# Editing a nanobody against a SnoaL-like domain-containing protein

The target was a SnoaL-like domain-containing protein from Pseudomonadota.

Target sequence: MSDITAAVPAAEPDHDRLLRANLERIFNERDAVVRAAALDQLYVAEPILFEPDNVVRGRAAIGAVAGALLDRFGPTFRFRPVGRAVGHHGMGSLRWEAGPEGGPIAVTGTDVAEIVDGRIGRLWVLLDPPVA

Starting nanobody, numbered sequentially along the chain: QVQLQESGGGLVQAGGSLRLSCAASGRTNLIKDVGWFRQAPGKEREFVAAINWFDDSTNYADSVKGRFTISRDNAKNTVYLQMNSLKPEDTAVYYCAAEVMVGLKIEGDYWGQGTQVTVSS

All structures and effects on binding described here were computed predictions, not measurements.

## G108S

With G108S, the binder's predicted hold on the target tightened. The starting nanobody had no reliably modelled position on the target, whereas this mutant adopted one. The new CDR3 serine made no lasting contact, so the interface did not explain the gain. Replacing a flexible glycine may have steadied the loop. The mutant became the parent sequence.

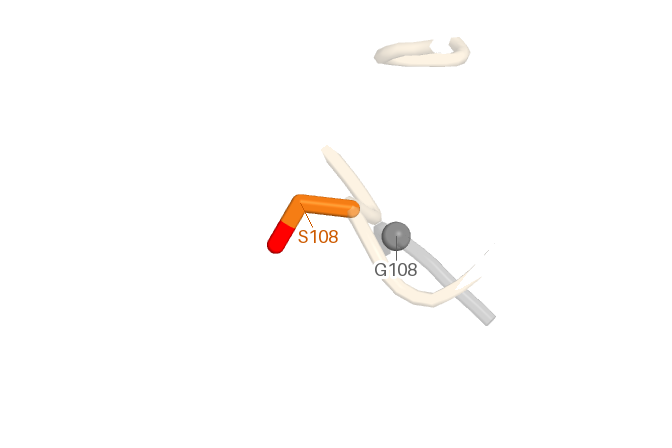
G108S is shown with no target residue near enough to draw; close-ups use gray for the old side chain, orange for the new and blue for the target. Here and below, any dashes link polar atoms that lie close in one sampled model; a bond that most other predictions lack is treated as absent in the text.

## L30V and F54W

Versus the parent sequence, the L30V/F54W mutant was predicted to be the stronger binder. In CDR1, L30 had rested against target A106, which the shorter valine only grazed. In CDR2, F54 had lain on target P100, G103 and P104, while tryptophan kept P100 and reached the aromatic pair F73 and F77.

Binder N29 also gained a hydrogen bond to the backbone of target I105, and binder M101 gained contacts with target F77 and V107. Fuller coverage of this hydrophobic surface plausibly helped, though neither edit could be credited alone. Both were carried forward.

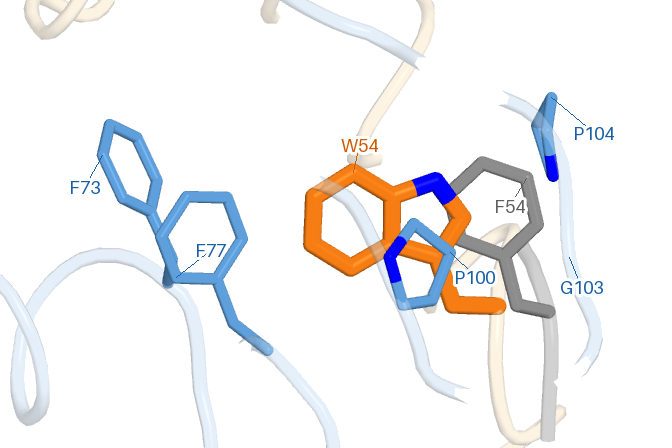
F54W is shown with target F73, F77, P100, G103 and P104.

## M101L

The predicted consequence of M101L was roughly preserved binding. The flexible CDR3 methionine had touched target F73, F77, A106 and V107. Leucine, shorter and branched, kept only F73, but binder L104 picked up V107, perhaps offsetting the loss. The parent sequence was retained.

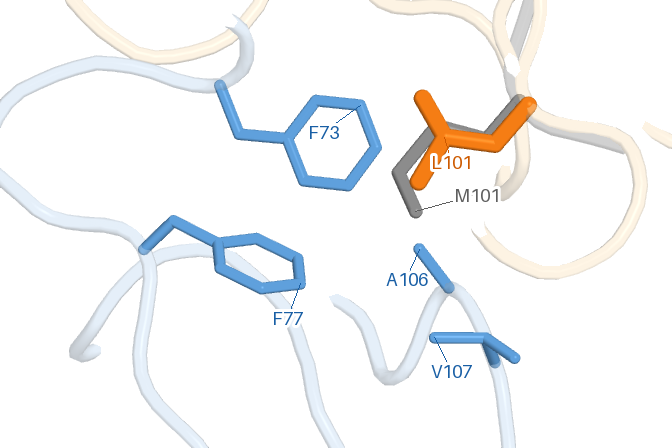
M101L is shown with target F73, F77, A106 and V107.

## G103L, L104I and I106R

The G103L/L104I/I106R mutant was predicted to bind far less tightly than the parent sequence, and it had no dependable pose. In the parent's CDR3, G103 skimmed target V107 and L127. Binder L104 nestled against target L69, F79 and L127, with a backbone hydrogen bond to R72, and binder I106 lay against target R72 and F73.

Added bulk at 103, altered branching at 104 or a positive charge beside the target's arginine could each have been responsible. None of the edits was kept.

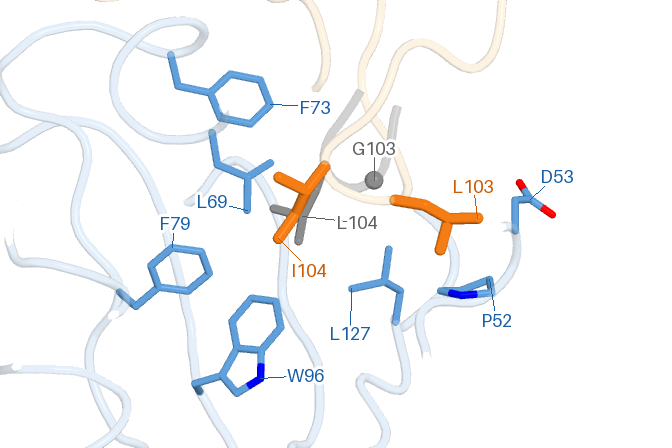
L104I and G103L are shown with target residues including L69, F73, F79 and L127.

## N29M, K105L and I106L

Together, N29M, K105L and I106L sharply reduced predicted binding and left the nanobody without a settled position. Two polar links were no longer possible: methionine could not replace the hydrogen bond from binder N29 to the target I105 backbone, and leucine could not replace the salt bridge from binder K105 to target D53. I106L also reshaped the side chain facing target R72 and F73. The polar losses seemed the likelier cause, but were not isolated. The parent sequence stood.

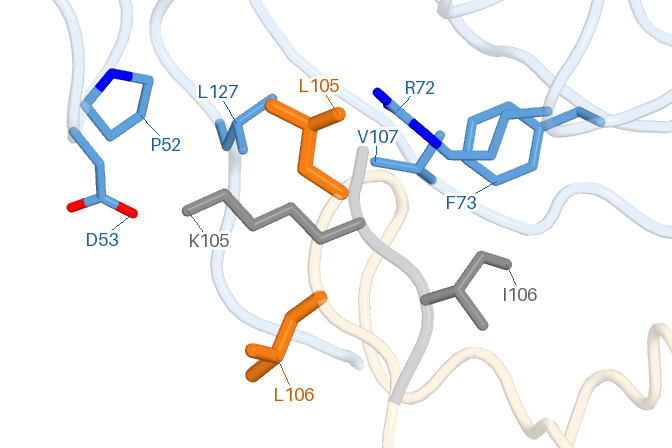
K105L and I106L, laid onto the parent's pose, are shown with target residues including D53, R72 and F73.

## G103A

With G103A alone, the modelled hold on the target loosened drastically, and no reliable pose remained. The binder's glycine had only brushed target V107 and L127, yet even an added methyl group was poorly tolerated. There may have been no room for a side chain, or the loop may have needed backbone angles that glycine adopts most easily. Glycine was retained.

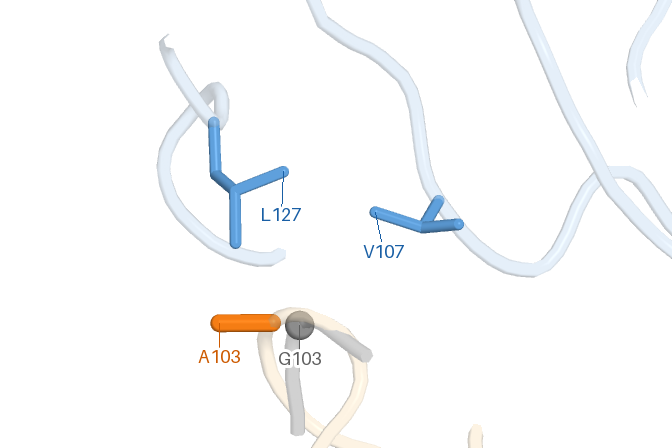
G103A is shown with target V107 and L127.

## G103S, L104I and I106H

Versus the parent sequence, the G103S/L104I/I106H mutant was computed to be a much weaker binder, with no well-defined placement. It altered the leucine facing target L69, F79 and L127, and put a more polar ring in place of the isoleucine beside target R72 and F73. Given the alanine result, losing the binder's G103 might have sufficed, leaving the histidine's effect unknown. The mutant was set aside.

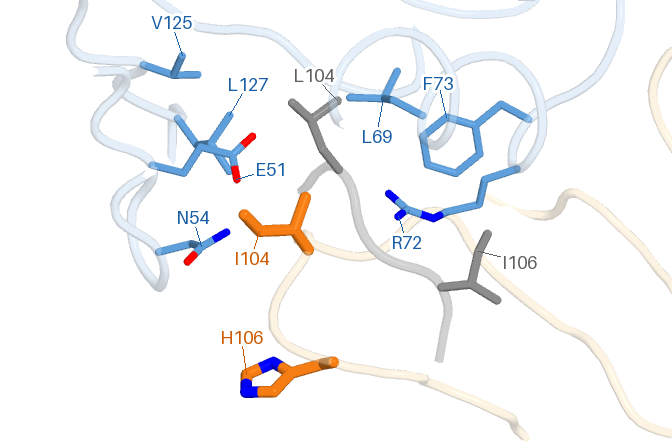
L104I and I106H, laid onto the parent's pose, are shown with target residues including L69, R72, F73 and L127.

## W54F and M101L

The expected consequence of W54F with M101L was weakened binding. The smaller ring at binder position 54 kept target F77 and P100 but lost F73. Leucine at 101 touched target F73 and F77, without methionine's reach to A106 and V107. Since M101L alone had been about neutral, the comparison pointed to W54F as the cost in this background. Neither edit was adopted.

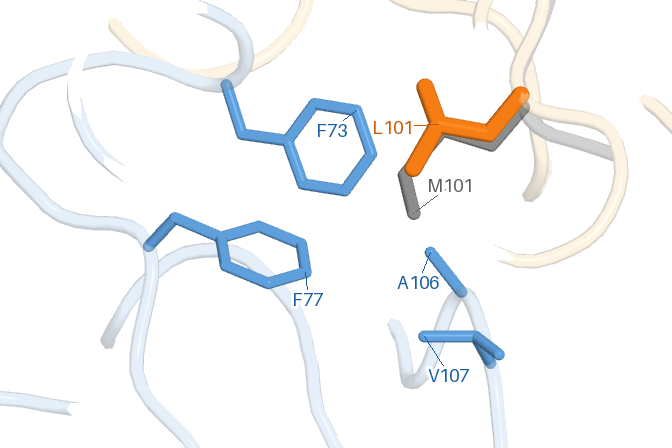
M101L is shown with target F73, F77, A106 and V107.

## M101L and L104I

The M101L/L104I mutant was predicted to bind far more weakly than the parent sequence, and the model could not place it with confidence. M101L had been tolerated alone, which implicated L104I. Isoleucine matches leucine in size but branches next to the backbone. That shape may have fitted poorly against target L69, F79 and L127, or disturbed the backbone hydrogen bond to target R72. The parent sequence was unchanged.

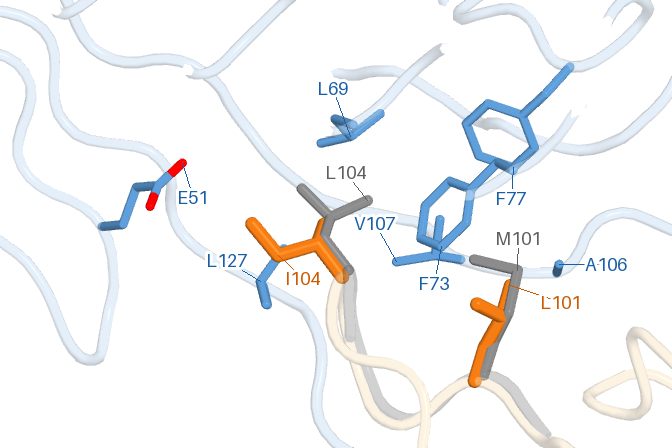
L104I and M101L are shown with target residues including L69, F73, F77, V107 and L127.

## N52D, W54F and M101L

In combination, N52D, W54F and M101L boosted predicted binding. Binder F54 now matched tryptophan's contacts with target F73, F77 and P100, and added a backbone hydrogen bond to T76. Binder L101 touched only target F73, but binder N29 gained target P104 and binder L104 gained target V107.

Only N52D separated this mutant from the less favorable W54F/M101L pair. Neither asparagine nor aspartate at this CDR2 position made a persistent target contact, so the benefit was presumably indirect, perhaps through the loop conformation that presented F54. All three edits entered the parent sequence.

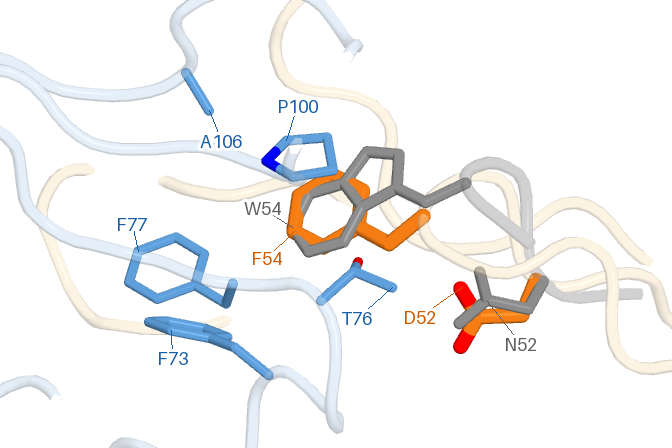
W54F and N52D are shown with target F73, T76, F77, P100 and A106.

## F54L and K105L

With F54L and K105L, the predicted hold on the target became far looser, and the pose was uncertain. Leucine offered a smaller, nonaromatic surface where binder F54 had met target F73, F77 and P100. K105L again removed the charge that paired with target D53. Either loss could have mattered, and both edits were discarded.

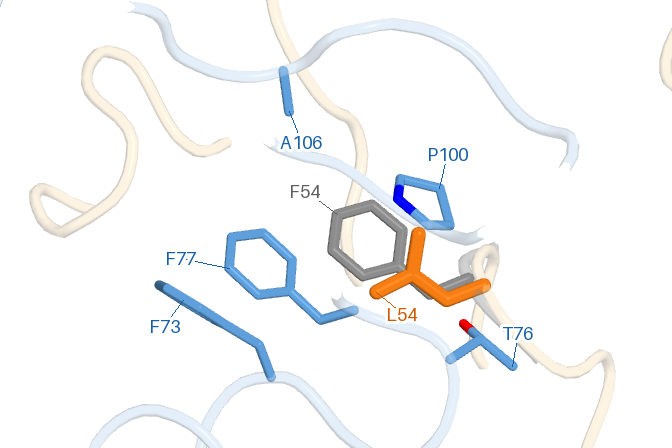
F54L, laid onto the parent's pose, is shown with target F73, T76, F77, P100 and A106.

## N29L and L101F

Versus the parent sequence, the N29L/L101F mutant was modelled as much the weaker binder. Leucine at binder position 29 lost asparagine's contact with target P104 and its hydrogen bond to the I105 backbone. Phenylalanine at 101 spread beyond target F73 to F77, P100 and A106, but its neighbors rearranged. Binder F54 left target F77 for G103 and P104, binder V30 met target P104, and binder L104 lost target V107.

The new ring may have competed with F54 for the same surface, although the missing hydrogen bond was an equally plausible cause. The parent sequence stayed.

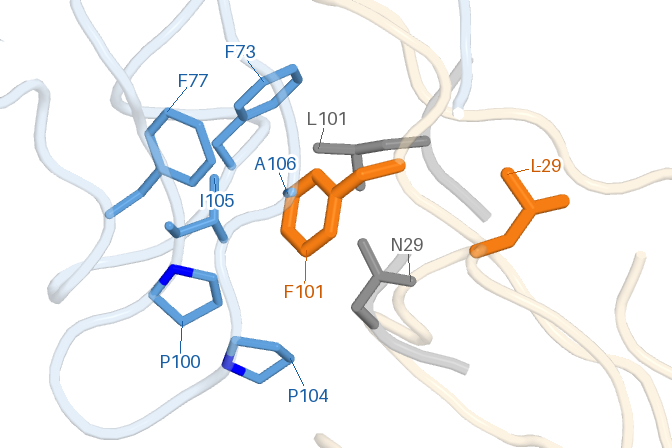
L101F and N29L are shown with target F73, F77, P100, P104, I105 and A106.

## V30S and I31L

The computed consequence of V30S with I31L was greatly weakened binding. Binder V30 had only grazed target A106, whereas serine formed a hydrogen bond to its backbone, and binder F54 also gained contact with A106. Neither residue at binder position 31 engaged the target consistently. These contacts did not account for the decline, which may have reflected a change in the shape of CDR1. Neither edit was retained.

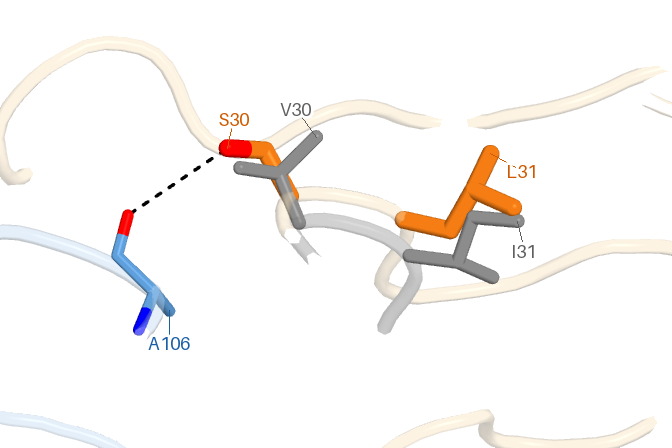
V30S and I31L are shown with target A106.

## N29R and F54G

The N29R/F54G mutant was expected to bind far less tightly than the parent sequence. Arginine at binder position 29 lay against target P130, abandoning P104 and the hydrogen bond to I105. Without a ring, binder position 54 only skimmed target P100 and E101, having lost F73, F77 and the backbone bond to T76. Two apparent anchors had gone at once, so their shares could not be separated. The mutant was dropped.

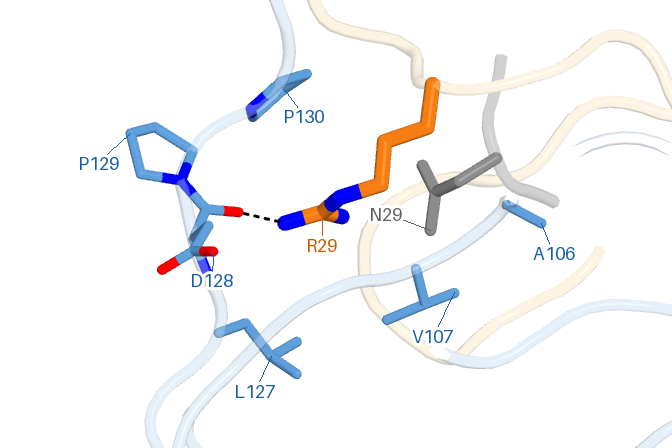
N29R, with the parent laid onto the new pose, is shown with target residues including A106, V107, P129 and P130.

## D55M and L104W

Together, D55M and L104W cut predicted binding severely. In CDR2, D55 had lightly touched target P75 and T76, while methionine rested on G74. Tryptophan at binder position 104 kept all of leucine's contacts and added target F73 and W96, but binder K32 lost its contact with F73.

The bulky indole may have strained the fit, or CDR2 may have needed its aspartate; the contacts did not settle which. The parent sequence was kept.

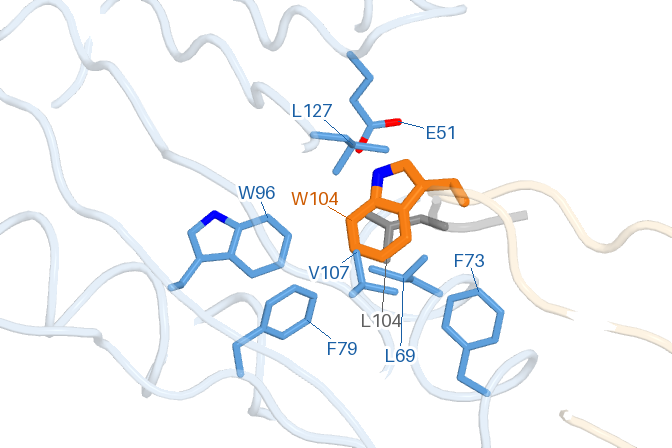
L104W is shown with target residues including L69, F73, F79, W96 and L127.

## W53L and L101M

With W53L and L101M, the binder's predicted hold on the target tightened. Neither tryptophan nor leucine at binder position 53 made a sustained contact. The restored methionine reached target F77, A106 and V107 as well as F73, while binder L104 gave up V107. That wider coverage may have helped, but methionine and leucine had earlier performed alike, so an indirect contribution from W53L was also possible. Both edits were carried forward.

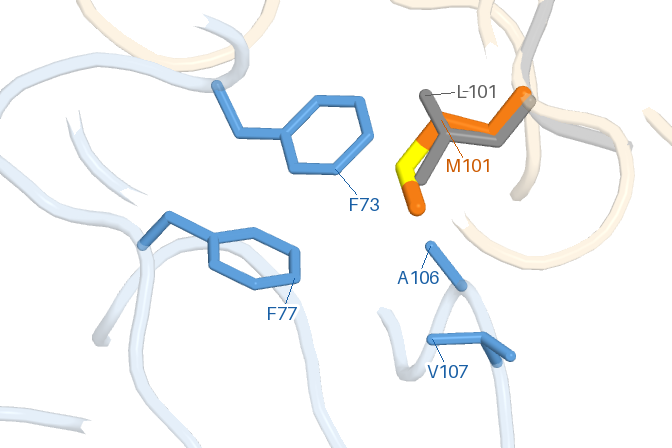
L101M is shown with target F73, F77, A106 and V107.

## The resulting nanobody

The W53L/L101M mutant was the best design overall, with a confidently modelled interface and far stronger predicted binding than the start.

Its sequence was: QVQLQESGGGLVQAGGSLRLSCAASGRTNVIKDVGWFRQAPGKEREFVAAIDLFDDSTNYADSVKGRFTISRDNAKNTVYLQMNSLKPEDTAVYYCAAEVMVGLKIESDYWGQGTQVTVSS

It differed from the start by L30V, N52D, W53L and G108S, since positions 54 and 101 had returned to their original residues. None of the four made a substantial target contact, suggesting that they helped by positioning the loops.

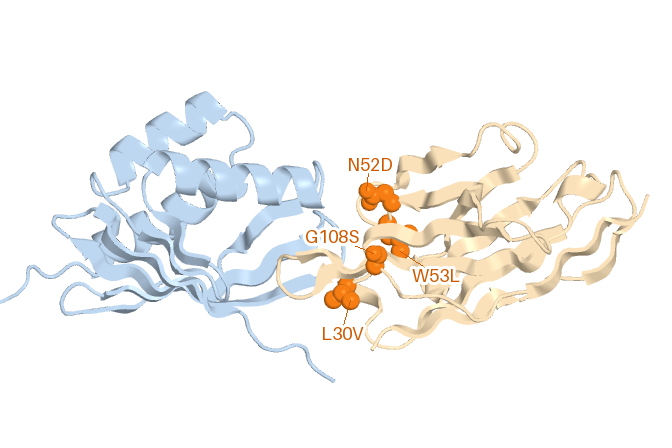
The whole complex is shown with the target in pale blue, the binder in pale orange and side chains that differ from the start as orange spheres.

## What the target wanted from a binder

The predictions favored hydrophobic side chains gathered around target F73. In CDR3, these were a flexible methionine at 101 across target F73, F77, A106 and V107, with leucine tolerated; leucine at 104 against target L69, F73, F79 and L127; and isoleucine at 106 against target R72 and F73. Binder K32 also leaned on F73. Binder position 54 suited an aromatic ring on target F77 and P100, with phenylalanine favored when accompanied by the binder's D52.

Polar links completed the favored interface. Binder K105 paired with target D53, binder N29 bonded to the target I105 backbone, and the backbones of binder F54 and L104 bonded to target T76 and R72, respectively. Binder R27, never edited, rested on target P130 and bonded to the V131 backbone.

The predictions argued most clearly against replacing the binder's G103 or putting isoleucine at 104. They also disfavored every mutant that replaced binder N29, K105 or I106, removed the ring at 54, or introduced one at 101 or 104, although those edits always came with others. Extra contacts alone did not ensure stronger predicted binding.